The target was an archaeal protein containing a GINS subunit domain, and the sequence used may cover only one domain of it.

Target sequence: MTTSFMEALYFEFENMPVRIVATRKIPEIKTPGLDIKEADEGMELTVNLWIAWELIEAGLARLSDGGISDEQWTQTHYRERVQPLGQPTALPEDFYSRAYVTFKQAEKSARDEASRASGRMKGRYRDIVESRIAKIMRLASAEAKADSRGLQPEEAVLYDELHKIIERWRSEMRELGGE

Starting minibinder: MKKITKKQRKEFELKLPQDEQAARDAFKKYVKVVRDDEDITKAEKELYKAYTKYYRTVQEFNEQ

Predicted structure:
Amino acid sequence: MTTSFMEALYFEFENMPVRIVATRKIPEIKTPGLDIKEADEGMELTVNLWIAWELIEAGLARLSDGGISDEQWTQTHYRERVQPLGQPTALPEDFYSRAYVTFKQAEKSARDEASRASGRMKGRYRDIVESRIAKIMRLASAEAKADSRGLQPEEAVLYDELHKIIERWRSEMRELGGE
Amino acid sequence: MKKITKKQRKEFELKLPQDEQAARDAFKKYVKVVRDDEDITKAEKELYKAYTKYYRTVQEFNEQ
């Protein structure tokens, strides 16, 4: 009974575009439904997140902007805590995709120091996510559709789905009242 | 456009995720062959085969 809604959200996330840089030559791949241009070392590509991860895991590519640094974690975490519940402020570019890759790479490291640093990053990430959910839900509950300024592409998908559900509920309850 | 039966539609809904996963698995294998500087000929053929199958399943599903 796991709903297809959650599967659709994971599918949308895994197909978000991500900028990577080839660290070794990647041959052209041209099939029905999968088209990746040949890339020499140093060339930038934009591919779906799941493709980016497979290439990065194999050591053929890296994120164009790298992972999320400790300074970026701290700064982003702080900004989320101090901003009022209004229009969300922008997260760093490609935030969720970079976080995904950062955590996946940290999971492969067995070093104790890397493990402790990963735990701190995961805690900050969790706080940021919860803060973003609250802000997105507040935006989605408004009858007027908000612009997507300040939202990551992944967040806009969540916002649109939440807004649709809430608007349907609002409409049905208003009809009960004679509207 | 050709009308399909309820049974045929159910078969597409089950087949589509399987074909997609097989295509992703073929891509993962291909990437490992490239990483190891091995001959890509076989892996490339398998990748093309898997994606062609997945693409055809998607096309058949969308033409309903």

The site on the target combined a stretch of strand and loop, from R24 to L34, with a helical surface bearing F11, E14, W50, I51, E54, L55 and A58, and with L60 in a loop alongside. All structures and outcomes here reflect a computational view of the interface, and none was measured at the bench. Mutations always refer to the binder.

## Variant 1: D37→M

The D37→M variant was predicted to bind far less avidly than the starting design. Binder D37, in the loop between the helices, had formed a salt bridge with target R24. With methionine there, the binder could not be placed reliably, so the contacts offered no firm explanation. The start remained the working design.

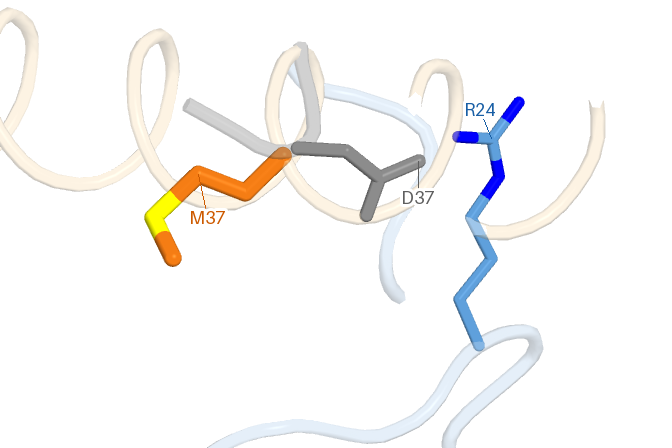
D37→M beside target R24, with the old side chain in gray, the new one in orange and the target in blue. In every panel, a dashed line is a polar contact in that particular model; the text follows the consensus of the predictions, so the two can differ.

## Variant 2: D37→G

For this binder, D37→G was modelled as binding-neutral and was not kept. Glycine gave up the salt bridge to target R24 and made no lasting contact of its own. That suggested the bridge was dispensable, and that methionine's problem lay elsewhere, perhaps in putting hydrophobic bulk into this loop.

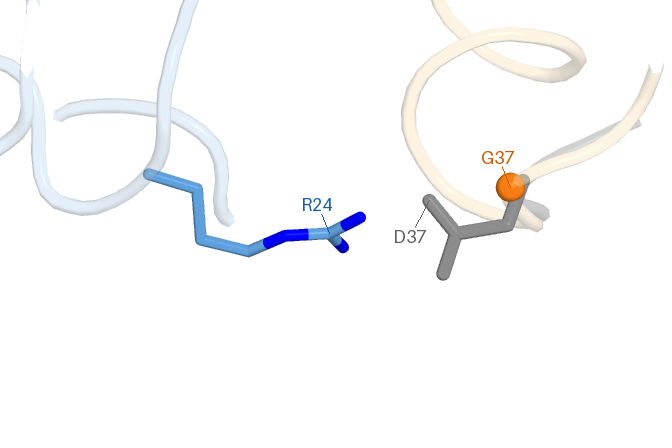
D37→G beside target R24.

## Variant 3: R24→Y

The binder with R24→Y roughly matched the working design in predicted binding. The binder's arginine, on helix 1, had paired with target E14 and rested against W50. Tyrosine kept the W50 contact and traded the salt bridge for packing and a hydrogen bond with target E54, while binder F27 lost touch with target L55. The gains and losses apparently balanced, and arginine stayed.

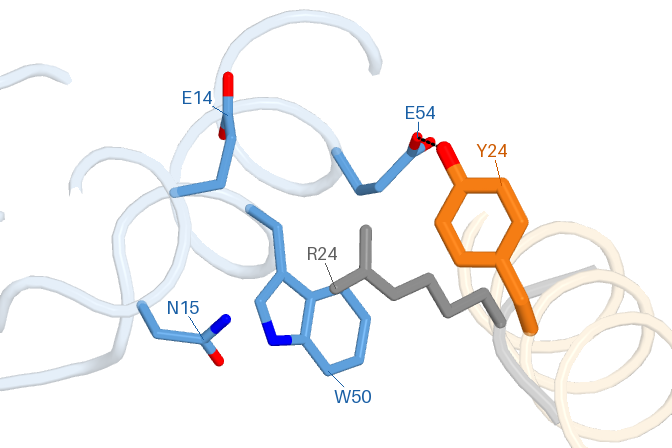
Binder R24→Y with target E14, N15, W50 and E54.

## Variant 4: Y30→F and T52→S

Checked in silico, Y30→F with T52→S looked like an upgrade, and both entered the working design. On helix 1, Y30 had leaned on target I29, whereas phenylalanine reached P27 too. Removing the hydroxyl plausibly suited that nonpolar patch. Position 52, on helix 2, only grazed target P32 before and after, but neither mutation was tested alone, so the credit could not be assigned.

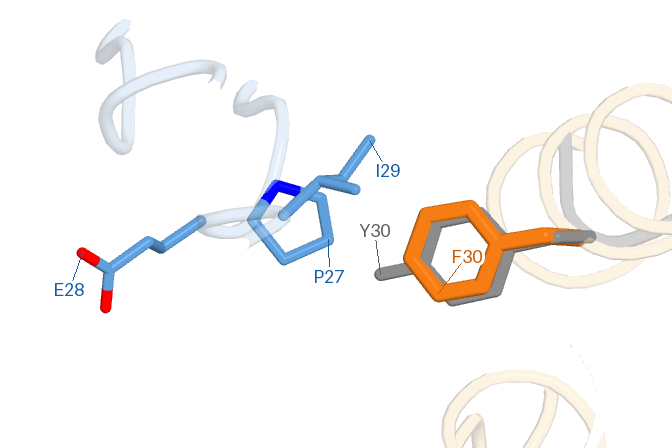
Y30→F with target P27, E28 and I29.

## Variant 5: E20→Y

The E20→Y variant was expected to bind more avidly than the working design, and replaced it. Glutamate on helix 1 had only brushed target F11, while tyrosine packed against it. An aromatic ring probably made a better partner for phenylalanine than a charged carboxylate did. Binder Y55 also picked up contact with target G33.

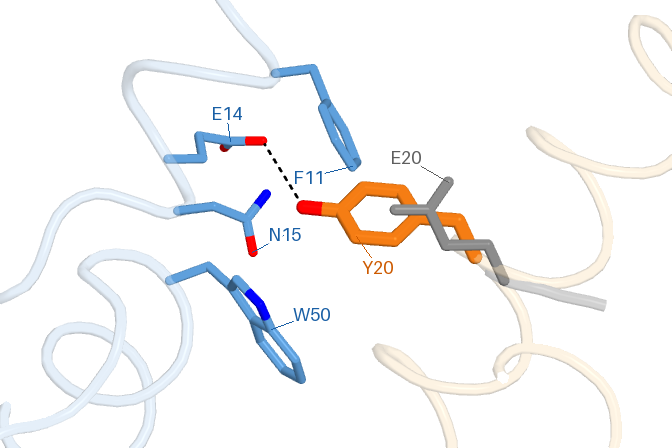
E20→Y with target F11, E14, N15 and W50.

## Variant 6: F27→L

For this binder, F27→L helped predicted binding and was carried forward. From helix 1, phenylalanine had touched target I29, L34, W50, I51, E54 and L55, of which leucine retained only W50, I51 and E54. Elsewhere, binder L16 gained packing with target F11, binder Y20 with target W50, and binder R24 with target E54, although binder R35 left target A58. The smaller side chain may have let the helix settle more comfortably along the site.

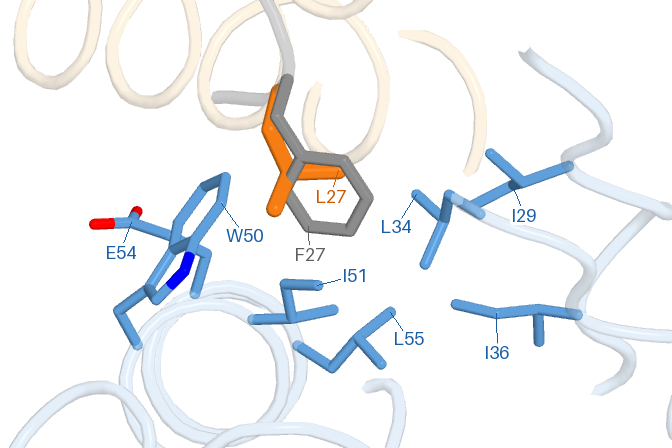
F27→L among target I29, L34, I36, W50, I51, E54 and L55.

## Variant 7: V34→Q and R35→K

The binder with V34→Q and R35→K fell far short of the working design in modelled binding, and the pair was dropped. Both original residues, at the end of helix 1, had made backbone hydrogen bonds with target R24, and valine had also nestled against target P27 and L60. Glutamine kept only P27, while lysine bonded to the backbone of target A58 instead.

Binder V31 and I40 also lost their packing with target L55 and P27, respectively. New polar links, from binder K28 to target E57 and binder Y54 to target N15, evidently did not compensate. The helix end seemed to have been unseated, though either mutation could have been responsible.

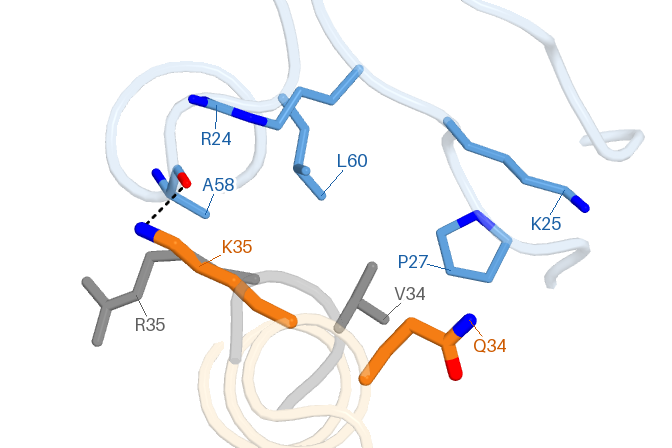
V34→Q and R35→K with target R24, K25, P27, A58 and L60.

## Variant 8: E38→K

In the computation, E38→K looked like a wash and was not adopted. Neither residue at this loop position made a persistent contact with the target, which probably explained why even a charge reversal mattered so little.

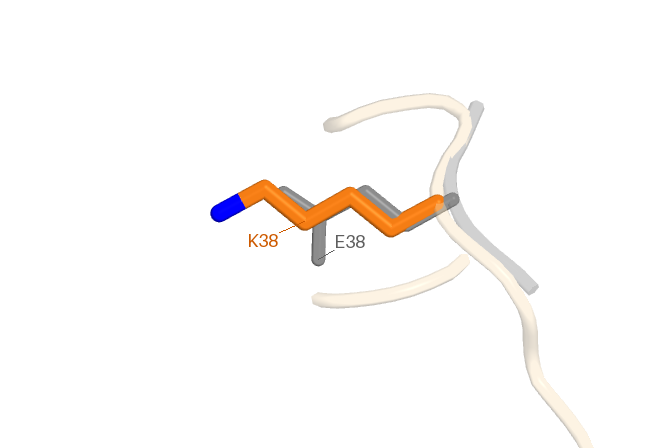
E38→K, with no target residue near enough to be drawn.

## Variant 9: Y55→I

The Y55→I variant was predicted to bind less avidly than the working design, so tyrosine stayed. Its ring, on helix 2, had lain against target P32 and G33. Isoleucine scarcely reached them, and binder Y51 lost its contact with G33 as well. A proline-glycine loop offers a shallow surface, which a broad ring may cover better than a short, branched side chain.

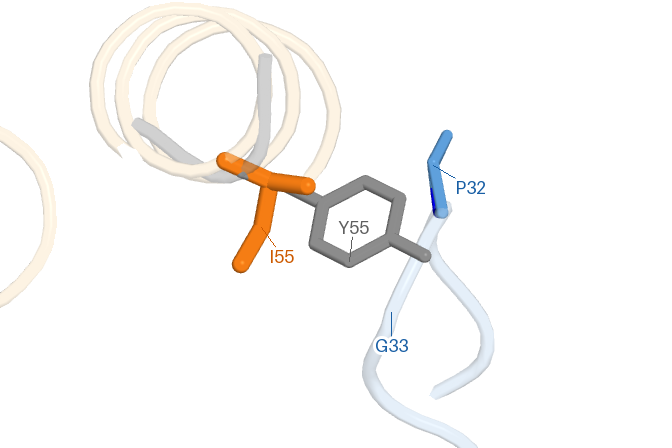
Y55→I with target P32 and G33.

## Variant 10: E44→R

For this binder, E44→R was computed to be neutral and was set aside. Glutamate on helix 2 had skimmed target E28. Arginine donated a hydrogen bond to that residue's backbone, and binder L47 gained contact with target I29. The cost of ordering a long side chain and stripping its water may have cancelled those additions.

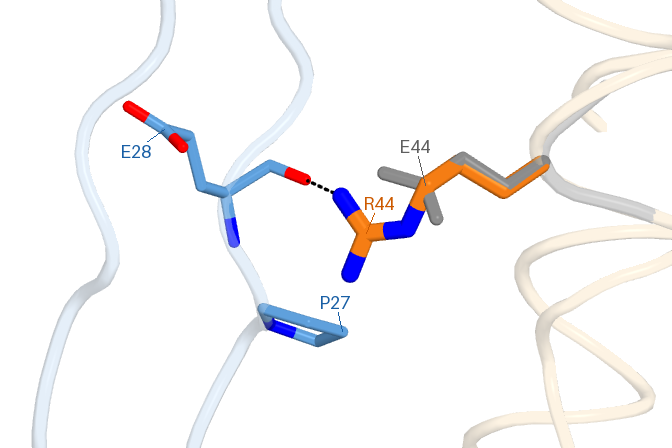
E44→R with target P27 and E28.

## Variant 11: L27→R

The binder with L27→R was predicted to underperform the working design by a wide margin and was discarded. Leucine had sat against target W50, I51 and E54, but the arginine variant had no dependable binding geometry. Burying a charge in this largely hydrophobic spot was a likely cause, even with acidic E54 nearby.

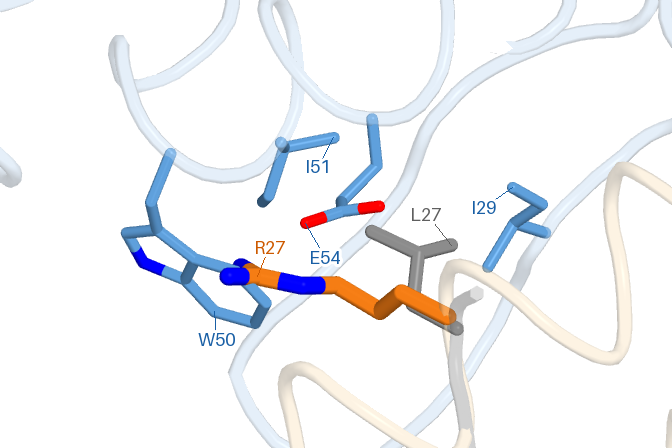
L27→R laid onto the earlier design's pose, with target I29, W50, I51 and E54.

## Variant 12: Y20→D and V31→R

Assessed in silico, Y20→D with V31→R looked like a severe downgrade, and neither was kept. On helix 1, Y20 had covered target F11 and W50, and V31 had fitted against target L55, A58 and L60. No trustworthy pose emerged for the variant. Each mutation put a charge where nonpolar packing had been, so either or both could have done the damage.

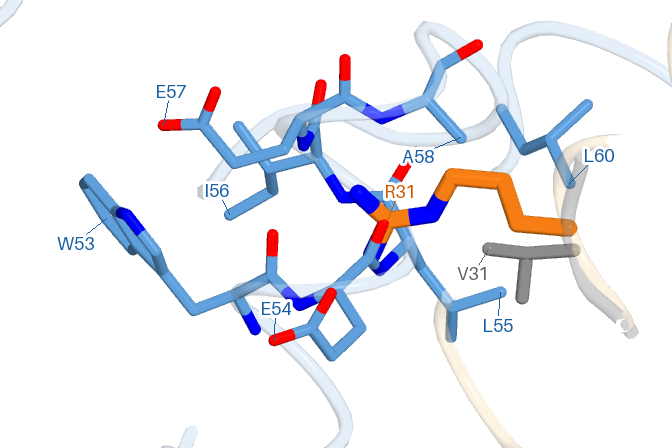
V31→R laid onto the earlier design's pose, with nearby target residues including L55, A58 and L60.

## Variant 13: Y55→Q

The Y55→Q variant was expected to bind more weakly than the working design and was rejected. Glutamine held on to target G33 but lost tyrosine's contact with P32. With both a polar and an aliphatic replacement falling short, the aromatic ring seemed to be what this loop favored.

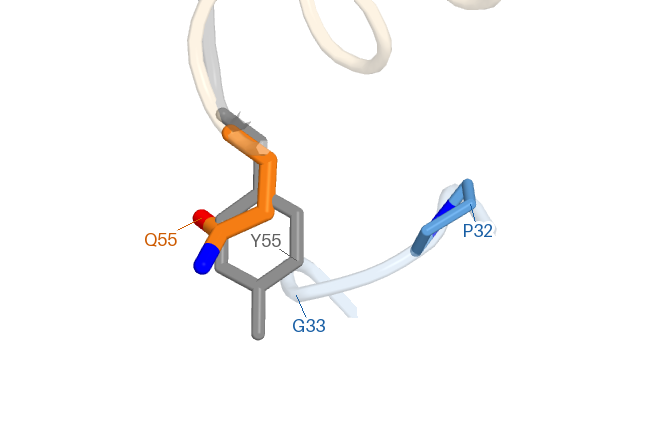
Y55→Q with target P32 and G33.

## Variant 14: Y48→W

For this binder, Y48→W left predicted binding about the same, and tyrosine was retained. Both rings on helix 2 lay against target T31 and P32, so the larger indole apparently found nothing more to grip.

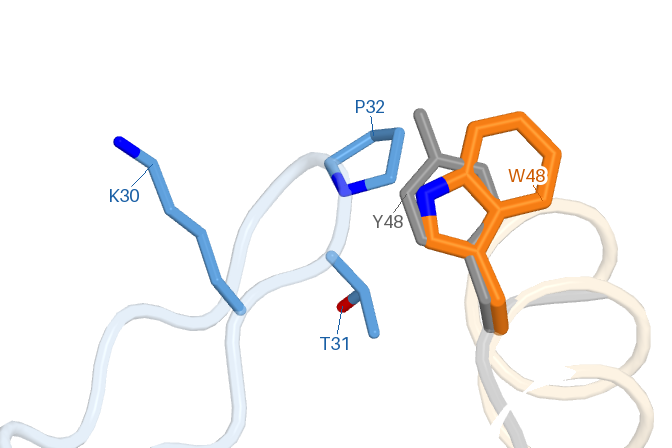
Y48→W with target K30, T31 and P32.

## Variant 15: R24→S and Y55→F

The binder with R24→S and Y55→F trailed the working design in computed binding and went no further. Binder R24 had been forming salt bridges with target E14 and E54, while serine kept only its W50 contact. Phenylalanine preserved tyrosine's packing with target P32 and G33, and binder V31 lost target L55. The missing salt bridges were the more obvious suspect, but the paired test could not clear Y55→F.

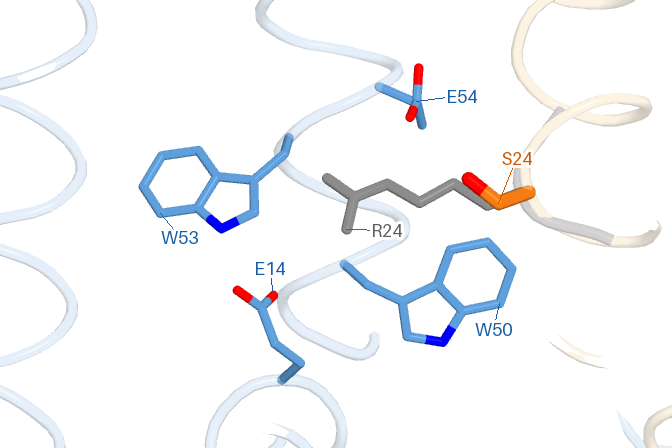
Binder R24→S with target E14, W50, W53 and E54.

## Variant 16: R35→P

When modelled, R35→P looked like a major downgrade and was discarded. Arginine's backbone hydrogen bond with target R24 disappeared, leaving proline only glancing contacts with that residue and target L60. Binder V34 lost its own bond to target R24, and binder V31 and I40 came away from target L55 and P27. Proline lacks an amide hydrogen and restricts the backbone, so it probably distorted the end of helix 1.

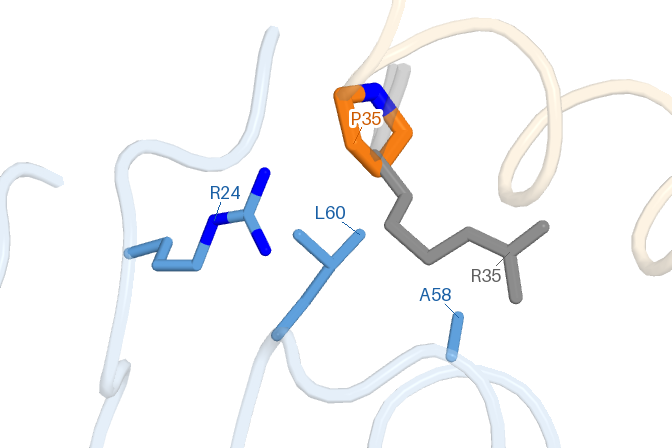
R35→P with target R24, A58 and L60.

## Variant 17: K28→R

The K28→R variant was predicted to bind about as well as the working design, which kept its lysine. Both side chains on helix 1 packed against target E54 and formed a salt bridge with it, suggesting that either long, positive residue could do the job.

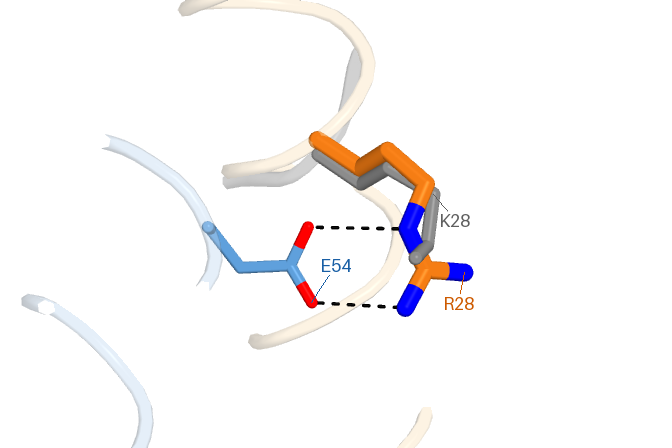
K28→R beside target E54.

## Variant 18: R24→Y

For the binder as it now stood, R24→Y was predicted to hinder binding severely and was rejected. Binder R24 had bridged target E14 and E54, despite lying near the positive charge of target K104. Tyrosine kept the packing with target W50 and E54 but offered only a hydrogen bond to E54 in place of those bridges. Binder K28 also lost its salt bridge to E54, and binder V31 lost target A58 and L60.

The same mutation had been neutral in variant 3, before arginine engaged target E54. The intervening changes had probably made the interface more dependent on it, a reminder that tolerance in one background may not carry into another.

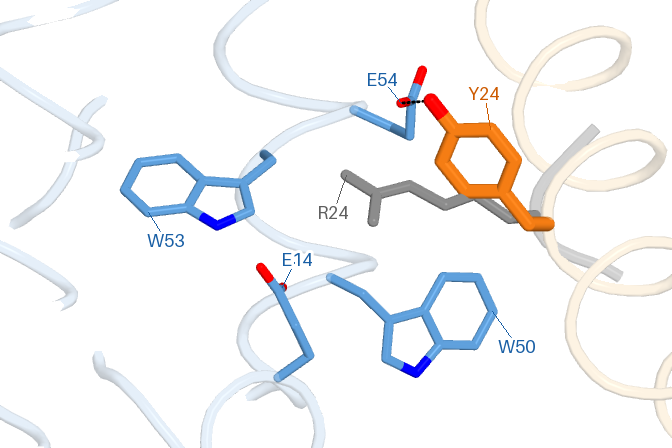
Binder R24→Y with target E14, W50, W53 and E54.

## The resulting design

The best design overall carried E20→Y, F27→L, Y30→F and T52→S. It was predicted to bind far better than the start, with a confidently modelled interface.

Final sequence: MKKITKKQRKEFELKLPQDYQAARDALKKFVKVVRDDEDITKAEKELYKAYSKYYRTVQEFNEQ

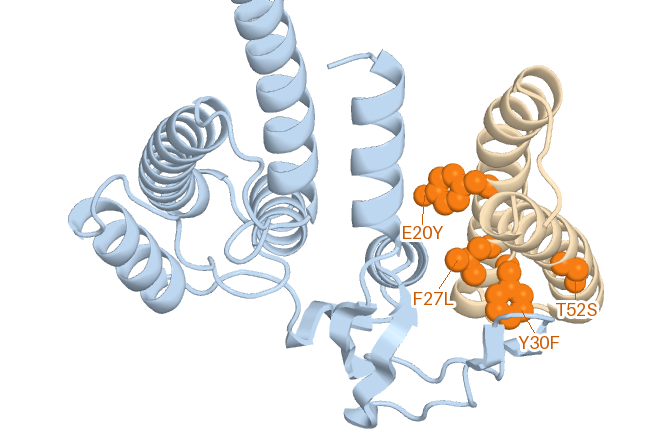
The final complex, with the target in pale blue, the binder in pale orange and the side chains changed from the start as orange spheres.

## What the predictions favored

Along binder helix 1, the predictions favored a well-fitted hydrophobic face. That meant an aromatic residue at 20 for target F11 and W50, leucine over phenylalanine at 27 for target W50 and I51, and compact valines at 31 and 34 around target L60. Phenylalanine at 30, facing target P27 and I29, was supported only together with serine at 52. Beside this face, arginine at binder 24 paired with target E14 and E54, and either lysine or arginine served at 28.

On helix 2, the favored design laid aromatic rings at 48, 51 and 55 over target T31 to L34. Tryptophan was tolerated at 48, while isoleucine and glutamine were poor substitutes at 55.

The changes to avoid were charges on the hydrophobic face (at 27, or at 20 and 31 together), proline at 35, the V34→Q and R35→K pair, methionine at 37, and replacing binder R24 once it bridged both glutamates. Reversing the charge at binder 38 or 44 brought no predicted benefit.